User: The target is a phosphoribosyltransferase domain-containing protein from Spirochaetota.

Target sequence: MRCRSVEYCFDSAFPLFRYAGDVRTAVLAYKSGGRRSLAHFFAEVIAQMLQERFPGRIVVTVPPRPGKLRRKGWDQMEDIARLLERHHGIVVRRILTRADGLQQKALDLQGRAANMRGKIGIAKIFMRQPCAVPSDPVLLDDVLTTGATLSECARALKAAGSVRVDAVAIAAD

Starting binder sequence: MEDDIEFALRILEMILKTLEKFEEKLRKSSGDNPEDIKLIEEMIRAVREEIKAARSGGGSDDPFYFFFFRKRRR

A model of the two together, with the target as the first chain:
Amino acid sequence: MRCRSVEYCFDSAFPLFRYAGDVRTAVLAYKSGGRRSLAHFFAEVIAQMLQERFPGRIVVTVPPRPGKLRRKGWDQMEDIARLLERHHGIVVRRILTRADGLQQKALDLQGRAANMRGKIGIAKIFMRQPCAVPSDPVLLDDVLTTGATLSECARALKAAGSVRVDAVAIAAD
Amino acid sequence: MEDDIEFALRILEMILKTLEKFEEKLRKSSGDNPEDIKLIEEMIRAVREEIKAARSGGGSDDPFYFFFFRKRRR
């Protein structure tokens, strides 16, 4: 039985890089600067990490924040996810979604439920599909800071039937 | 403790090899952005420094603060 911190619902999280120095510069150039060619490099490293540490596991993406996706028209982690599928034979499932923040604003005016913002759950169309939720998914994210988003994803997956949830991130701060 | 360090070194060496292969691929491609090559070289230097630090000074502690089963977060 692994002893876990009481804060995190995921079983492990493995960042590929420390988010400092020249690596921070590279990750920022990828995330903000539109250097999409780096997606091939990150996909290669993630695929090798998955083969080494988590062979045969199904990857589940962390859902992007809705405003960010609309403004950019693309998501950097989705580029990586597609490369994992096309060039590395990794099964990727996009079964998590974020709740709308508009309901949170109305509740705040009434003094309630501030914890509903950014809530993560299984998307409704997958709740009708048997075996849509893997038993041991690996979450994929870009930068691990507090672990709160990964923990929310893991909570949703475990509530829907996952037994073990591990995570890989490009970098940690 | 030593298992964590050995695992971290194995992953860092894997990352270094992947960076070196990717740089070679970029150099052979005439259409690639030379700024990407420079960025990859900066990453190679950073990863080599991490490997060096892990072998010399970080071997006795949690040298890279990987989030793998860290209890000090809560």
């Amino acid at each position: 039985m692994r002893c876990r911190s009481v804060e995190y619902c995921f079983d492990s999280a493995f960042p590929l890089f420390r988010y400092a120095g020249d690596v921070r510069t590279a990750v920022l150039a990828y995330k903000s600067g539109g250097r999409r060619s780096l997606a091939h490099f990150f996909a290669e490293v993630i695929a090798q990490m998955l083969q080494e540490r988590f062979p045969g596991r199904i990857v589940v993406t962390v859902p992007p924040r809705p405003g960010k996706l609309r403004r950019k028209g693309w998501d950097q982690m989705e580029d990586i996810a597609r490369l994992l599928e096309r060039h590395h034979g990794i099964v990727v499932r996009r079964i998590l979604t974020r709740a709308d923040g508009l309901q949170q604003k109305a509740l705040d005016l009434q003094g309630r439920a501030a914890n509903m913002r950014g809530k993560i759950g299984i998307a409704k169309i997958f709740m009708r599909q048997p075996c849509a939720v893997p038993s041991d998914p690996v979450l994929l994210d870009d930068v691990l800071t507090t672990g709160a988003t990964l923990s929310e994803c893991a909570r949703a997956l475990k509530a829907a039937g996952s037994v073990r949830v591990d995570a890989v991130a490009i970098a940690a701060d | 403790m030593e298992d964590d360090i050995e695992f971290a070194l194995r992953i860092l060496e894997m990352i270094l090899k992947t960076l070196e292969k990717f740089e070679e691929k970029l150099r052979k491609s005439s259409g690639d952005n030379p700024e990407d090559i420079k960025l990859i070289e900066e990453m190679i230097r950073a990863v080599r420094e991490e490997i060096k630090a892990a072998r010399s000074g970080g071997g006795s502690d949690d040298p890279f603060y990987f989030f793998f089963f860290r209890k000090r977060r809560r």

Reply: All structures and binding outcomes here are computed predictions, with none measured experimentally.

User: What does the first trial, Phe68Arg + Phe69Trp + Arg72Lys in the binder's tail, do?

Reply: It is expected to enhance affinity and becomes the parent sequence. The pose shifts, and Trp69, where phenylalanine had no stable contact, nestles among target Tyr8, Phe10, Pro15 and Leu144. It also takes over residue 68's backbone hydrogen bond to target Ala13, while binder Tyr65 gains one to target Leu16. Arg68 sits near the target's like-charged Arg18, and Lys72 contributes little contact. The large indole plausibly anchors the tail, though no variant isolates it.

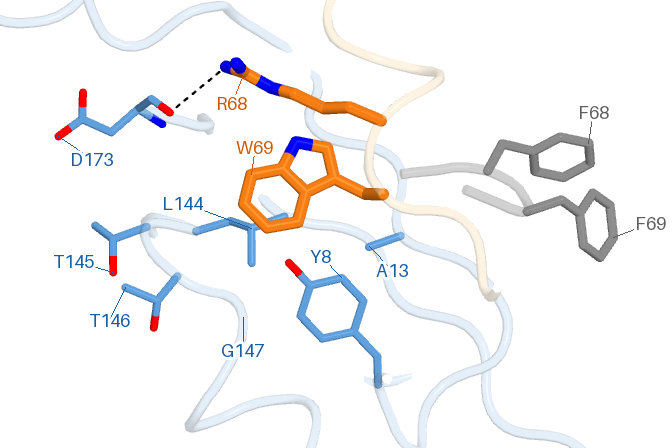
Phe69Trp and Phe68Arg near target Tyr8, Ala13 and Leu144, with old side chains gray, new ones orange and target residues blue. Only one of the repeated predictions is pictured each time, with dashes for its possible hydrogen bonds; the text counts only contacts that most of the models share.

User: What about Thr18Tyr in the first helix?

Reply: The predicted effect is negative, so the parent sequence stays. Threonine fits against target Phe41, Glu44 and Val45, whereas tyrosine yields no reliable pose. The ring may be too bulky here.

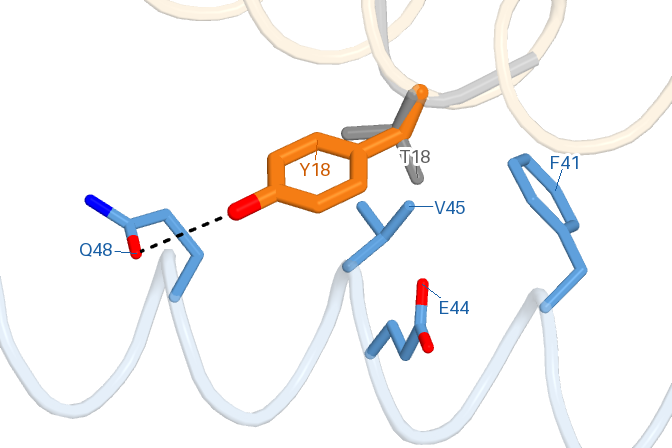
Thr18Tyr with target Phe41, Glu44, Val45 and Gln48.

User: And Ile15Gln, on the same helix?

Reply: This substitution is expected to enhance affinity and is carried forward. Isoleucine lies against target Leu16, Phe17 and Val45. Glutamine keeps the Phe17 contact and hydrogen-bonds to the Leu16 backbone, probably satisfying a polar group that a hydrocarbon cannot.

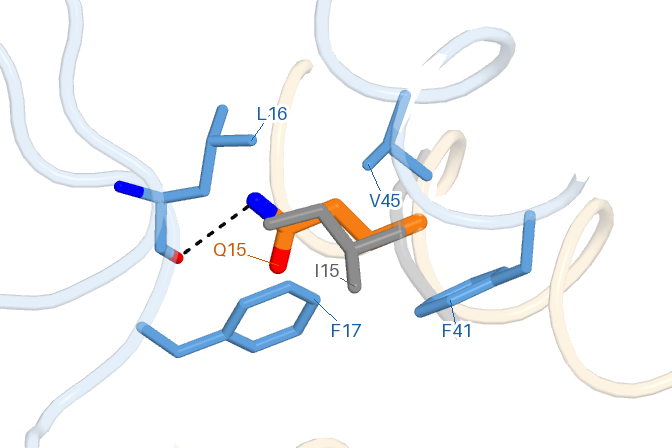
Ile15Gln with target Leu16, Phe17 and Val45.

User: How does Lys71Pro in the tail fare?

Reply: It is expected to reduce affinity and is dropped. Lysine makes both a salt bridge and a backbone hydrogen bond with target Asp11, while proline only touches target Tyr8. Proline lacks a charge and a backbone NH, which may explain the loss.

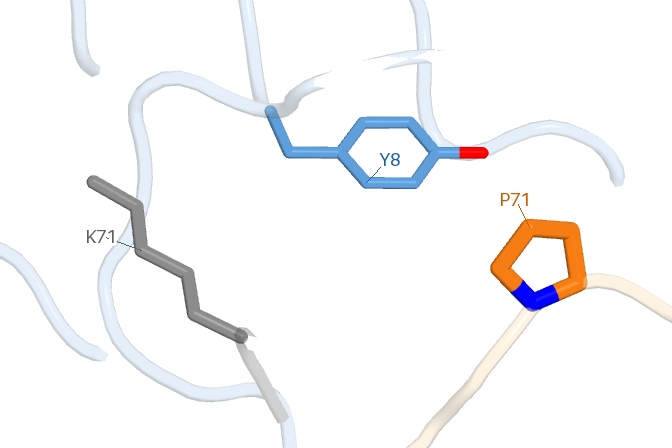
Lys71Pro beside target Tyr8.

User: What happens with Glu42Ala in the second helix?

Reply: The predicted effect is positive, giving a new parent sequence. Alanine still touches target Asp22 but no longer holds a negative charge against it, which likely relieves repulsion. Binder Ile40 also gains contact with target Leu38.

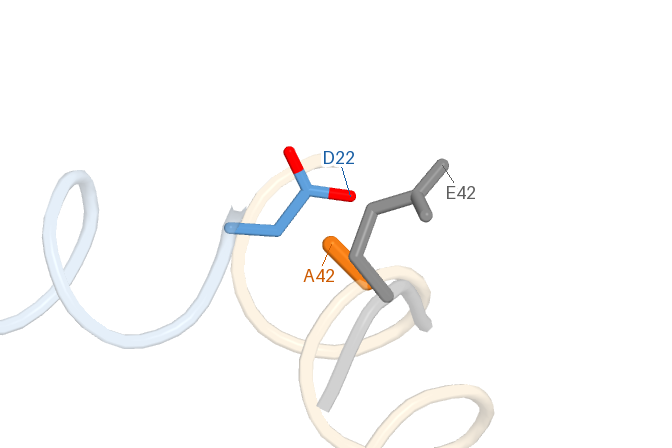
Glu42Ala beside target Asp22.

User: And Arg10Glu + Glu35Ala + Phe66Arg?

Reply: Together they are expected to reduce affinity, and none is kept. Binder Arg10 and Glu35 lose their salt bridges to target Glu52 and Arg35, respectively, with Ala35 touching target Tyr30 instead. Residue 66 leaves the hydrophobic patch of target Phe14, Pro15, Leu16 and Met49, and the pose shifts. Any of these could contribute.

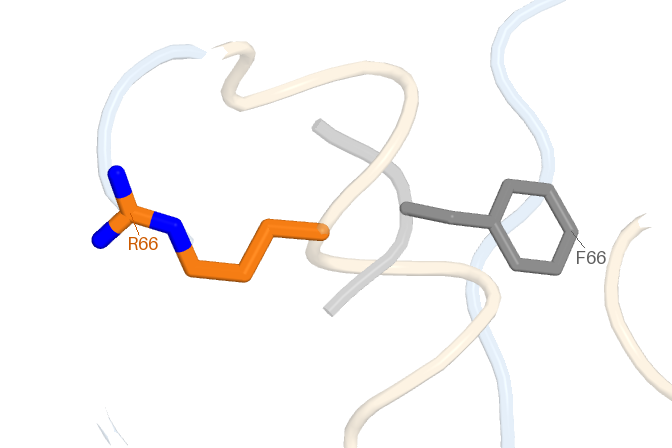
Phe66Arg, with no target residue near enough to be drawn.

User: What does Ala46His do in the second helix?

Reply: Its predicted effect is negative, leaving the parent sequence in place. Histidine presses against target Val23, which alanine only grazes, but binder Phe66 loses target Phe14 and Met49, and binder Glu50 packs less against target Arg18. The larger ring may disturb the surrounding fit.

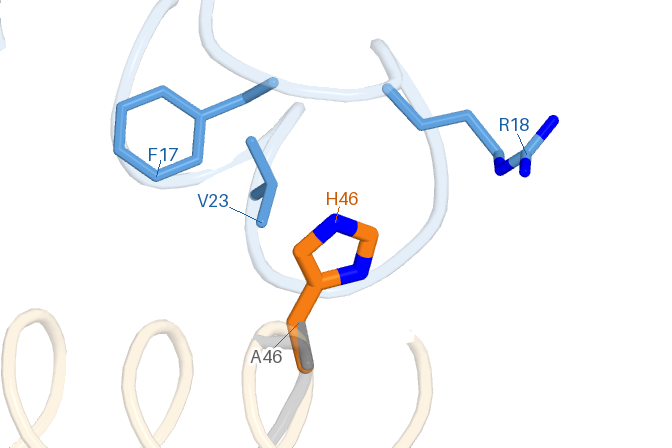
Ala46His with target Phe17, Arg18 and Val23.

User: How about Ala42Glu + Arg45Lys + Phe66Asn?

Reply: This set is expected to reduce affinity greatly and is discarded. Glu42 restores the like charge beside target Asp22, while Lys45 fails to keep arginine's salt bridge to that residue. Asn66 gives up the hydrophobic patch, and binder Tyr65 loses its bond to target Leu16. Only the glutamate has been compared alone, so the size of the drop cannot be assigned.

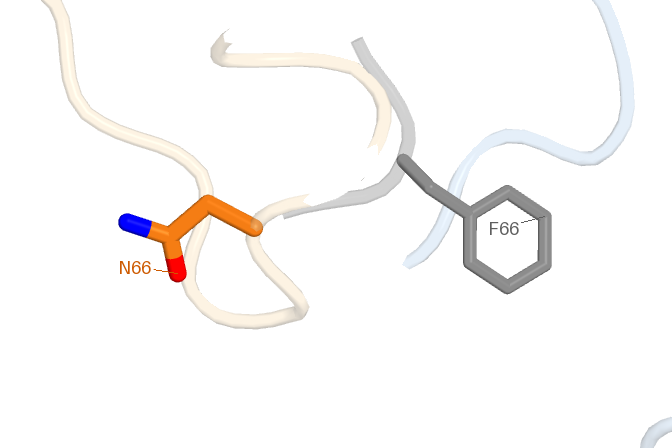
Phe66Asn, with no target residue within drawing range.

User: And Phe7Trp + Phe67Trp + Arg73Leu?

Reply: The predicted effect is negative, so the parent sequence stands. In the first helix, Trp7 adds target Met49 to its contacts with Phe14 and Arg53. In the tail, however, Trp67 loses target Phe14, Leu73 cannot keep the salt bridge to target Asp11, and Tyr65 loses its hydrogen bond. These losses may outweigh the gain.

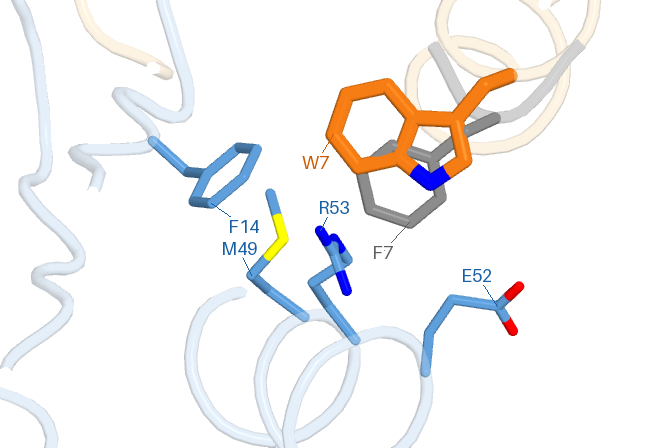
Phe7Trp with target Phe14, Met49 and Arg53.

User: What comes of Met14Ile + Phe66Leu + Arg73Met?

Reply: They are expected to reduce affinity sharply and are not kept. Ile14 touches target Gln48 as methionine does, but Leu66 retains only Phe14 and Pro15 of the target patch. Met73 forfeits the bridge to target Asp11, and binder Trp69 loses target Pro15 and Ala172. A loosened tail is a plausible cause.

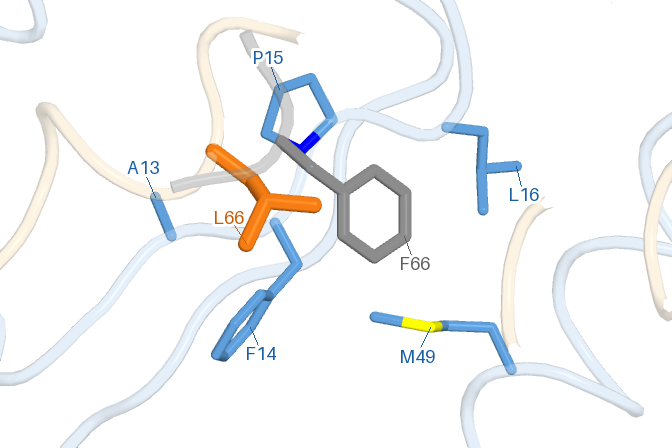
Phe66Leu with target Phe14, Pro15, Leu16 and Met49.

User: What about Thr18Asn + Leu39Tyr + Met43Leu?

Reply: The predicted effect is strongly negative, and the parent sequence is unchanged. Asn18 keeps the hydrogen bond to target Gln48 but loses threonine's packing against Phe41, Glu44 and Val45. In the second helix, Tyr39 trades target Thr25 for Ala29, Arg35 and Leu38, and Leu43 adds target Val23. Lost packing at 18 or crowding at 39 could be responsible.

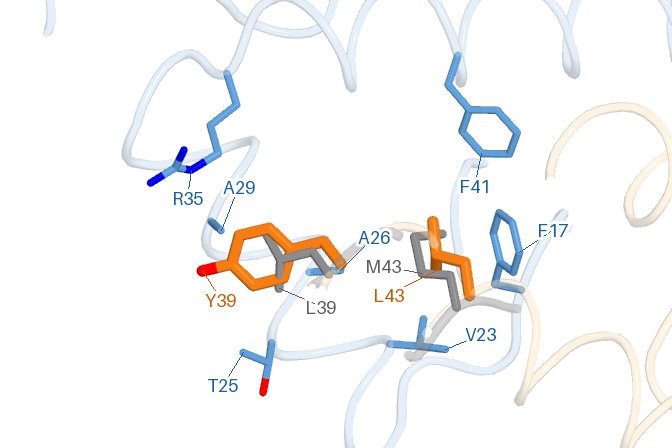
Leu39Tyr and Met43Leu with target Phe17, Val23, Ala26, Ala29 and Arg35.

User: And Asp3Glu + Leu19Gly + Met43Leu?

Reply: This combination is expected to enhance affinity and becomes the parent sequence. Leu43 keeps methionine's contacts with target Phe17, Ala26 and Phe41 and adds Val23 and Phe42. Gly19 nearly lets go of target Phe41, residue 3 has no lasting contact either way, and binder Gln15 loses its hydrogen bond. Branched leucine may fill this hydrophobic site better, perhaps with room freed by glycine. Neither is isolated, but Leu43 is evidently tolerable, which casts suspicion on the previous trial's other substitutions.

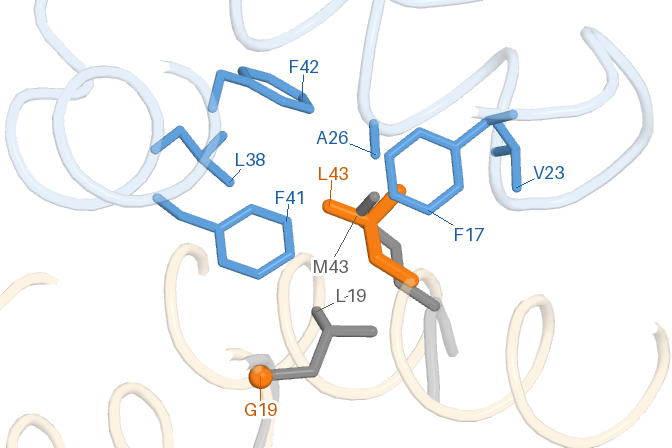
Met43Leu and Leu19Gly with target Phe17, Val23, Phe41 and Phe42.

User: What does Phe66His do?

Reply: The predicted effect is neutral, and it is not adopted. In this parent sequence, Phe66 only brushes its former patch, so there may be little to lose. Histidine gains a hydrogen bond to target Arg18, while binder Phe67 loses target Phe14.

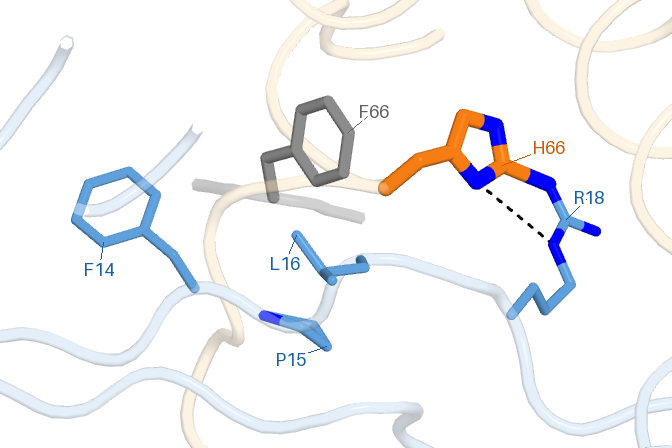
Phe66His with target Phe14, Pro15, Leu16 and Arg18.

User: How does Leu26Phe + Asn33Met + Ala42Val fare?

Reply: Affinity is expected to stay about the same, so the parent sequence remains. Phe26 touches target Ser37 as leucine does, and residue 33 stays peripheral. Val42, uncharged like alanine, adds target Val23 and Ala26, but binder Leu43 loses Ala26 and binder Ile40 loses target Leu38. The changes may cancel.

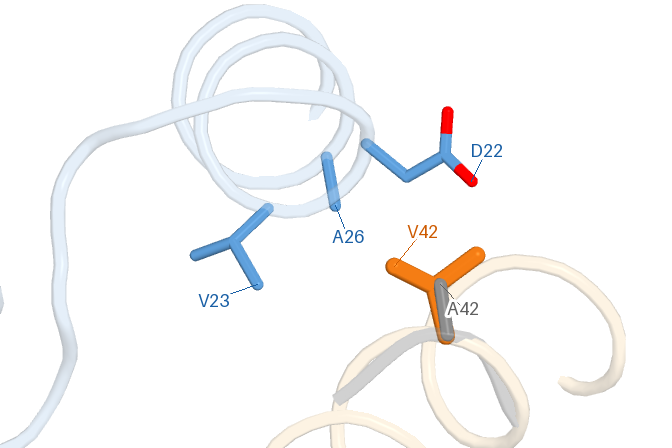
Ala42Val with target Asp22, Val23 and Ala26.

User: And Gln15Arg + Phe22Ile + Arg48Glu?

Reply: The predicted effect is again neutral, and the set is not kept. Arg15 restores the hydrogen bond to the target's Leu16 backbone and lies along Leu16 and Phe17. The smaller Ile22 keeps target His40 and Phe41 but loses Glu44, possibly offsetting that gain. Binder residue 48 has no stable target contact in either form.

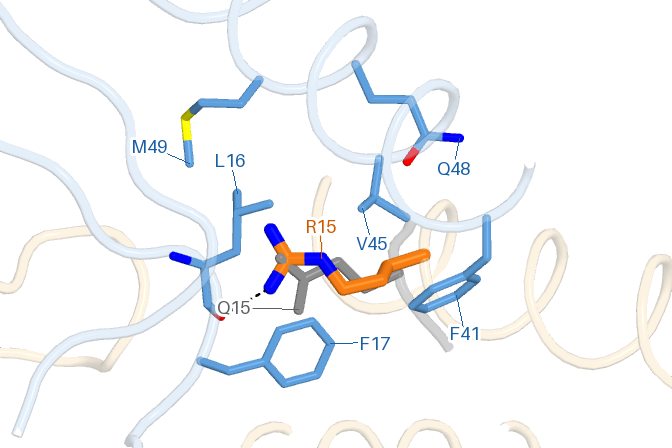
Gln15Arg with target Leu16, Phe17 and Val45.

User: Which design is best overall?

Reply: The best carries Asp3Glu + Ile15Gln + Leu19Gly + Glu42Ala + Met43Leu + Phe68Arg + Phe69Trp + Arg72Lys. It is predicted to bind far better than the start, with a confidently modelled interface.

Final sequence: MEEDIEFALRILEMQLKTGEKFEEKLRKSSGDNPEDIKLIEALIRAVREEIKAARSGGGSDDPFYFFRWRKKRR

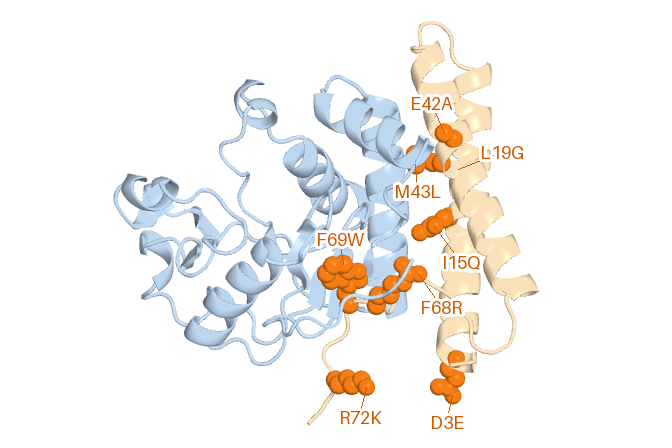
The final complex, with the target pale blue, the binder pale orange and side chains that differ from the start as orange spheres.

User: What does this target want from a binder?

Reply: The predictions favor hydrophobic packing from both helices and the tail. On the first helix, Phe7 and Ile11 cover target Met49, while compact Thr18 and aromatic Phe22 meet target Phe41. Position 15 accepts a long polar side chain, although its hydrogen bond comes and goes. On the second helix, aliphatic Leu39, Ile40 and Leu43 fill the surface around target Ala26, Leu38 and Phe41, with a small uncharged residue at 42 and alanine at 46.

In the tail, the predictions favor aromatic Tyr65 and Trp69, with residues 69 and 71 bonding backbone to backbone with target Ala13 and Asp11. Complementary charges surround this core: binder Arg10 with target Glu52, binder Glu35 and Asp36 with target Arg35, binder Arg45 with target Asp22, and binder Glu50 with target Arg18.

They disfavor tyrosine at 18, histidine at 46, proline at 71 and an acid at 42. Less certainly, since the evidence comes from combined substitutions, they argue against breaking salt bridges or replacing Phe66 while it lies on its hydrophobic patch.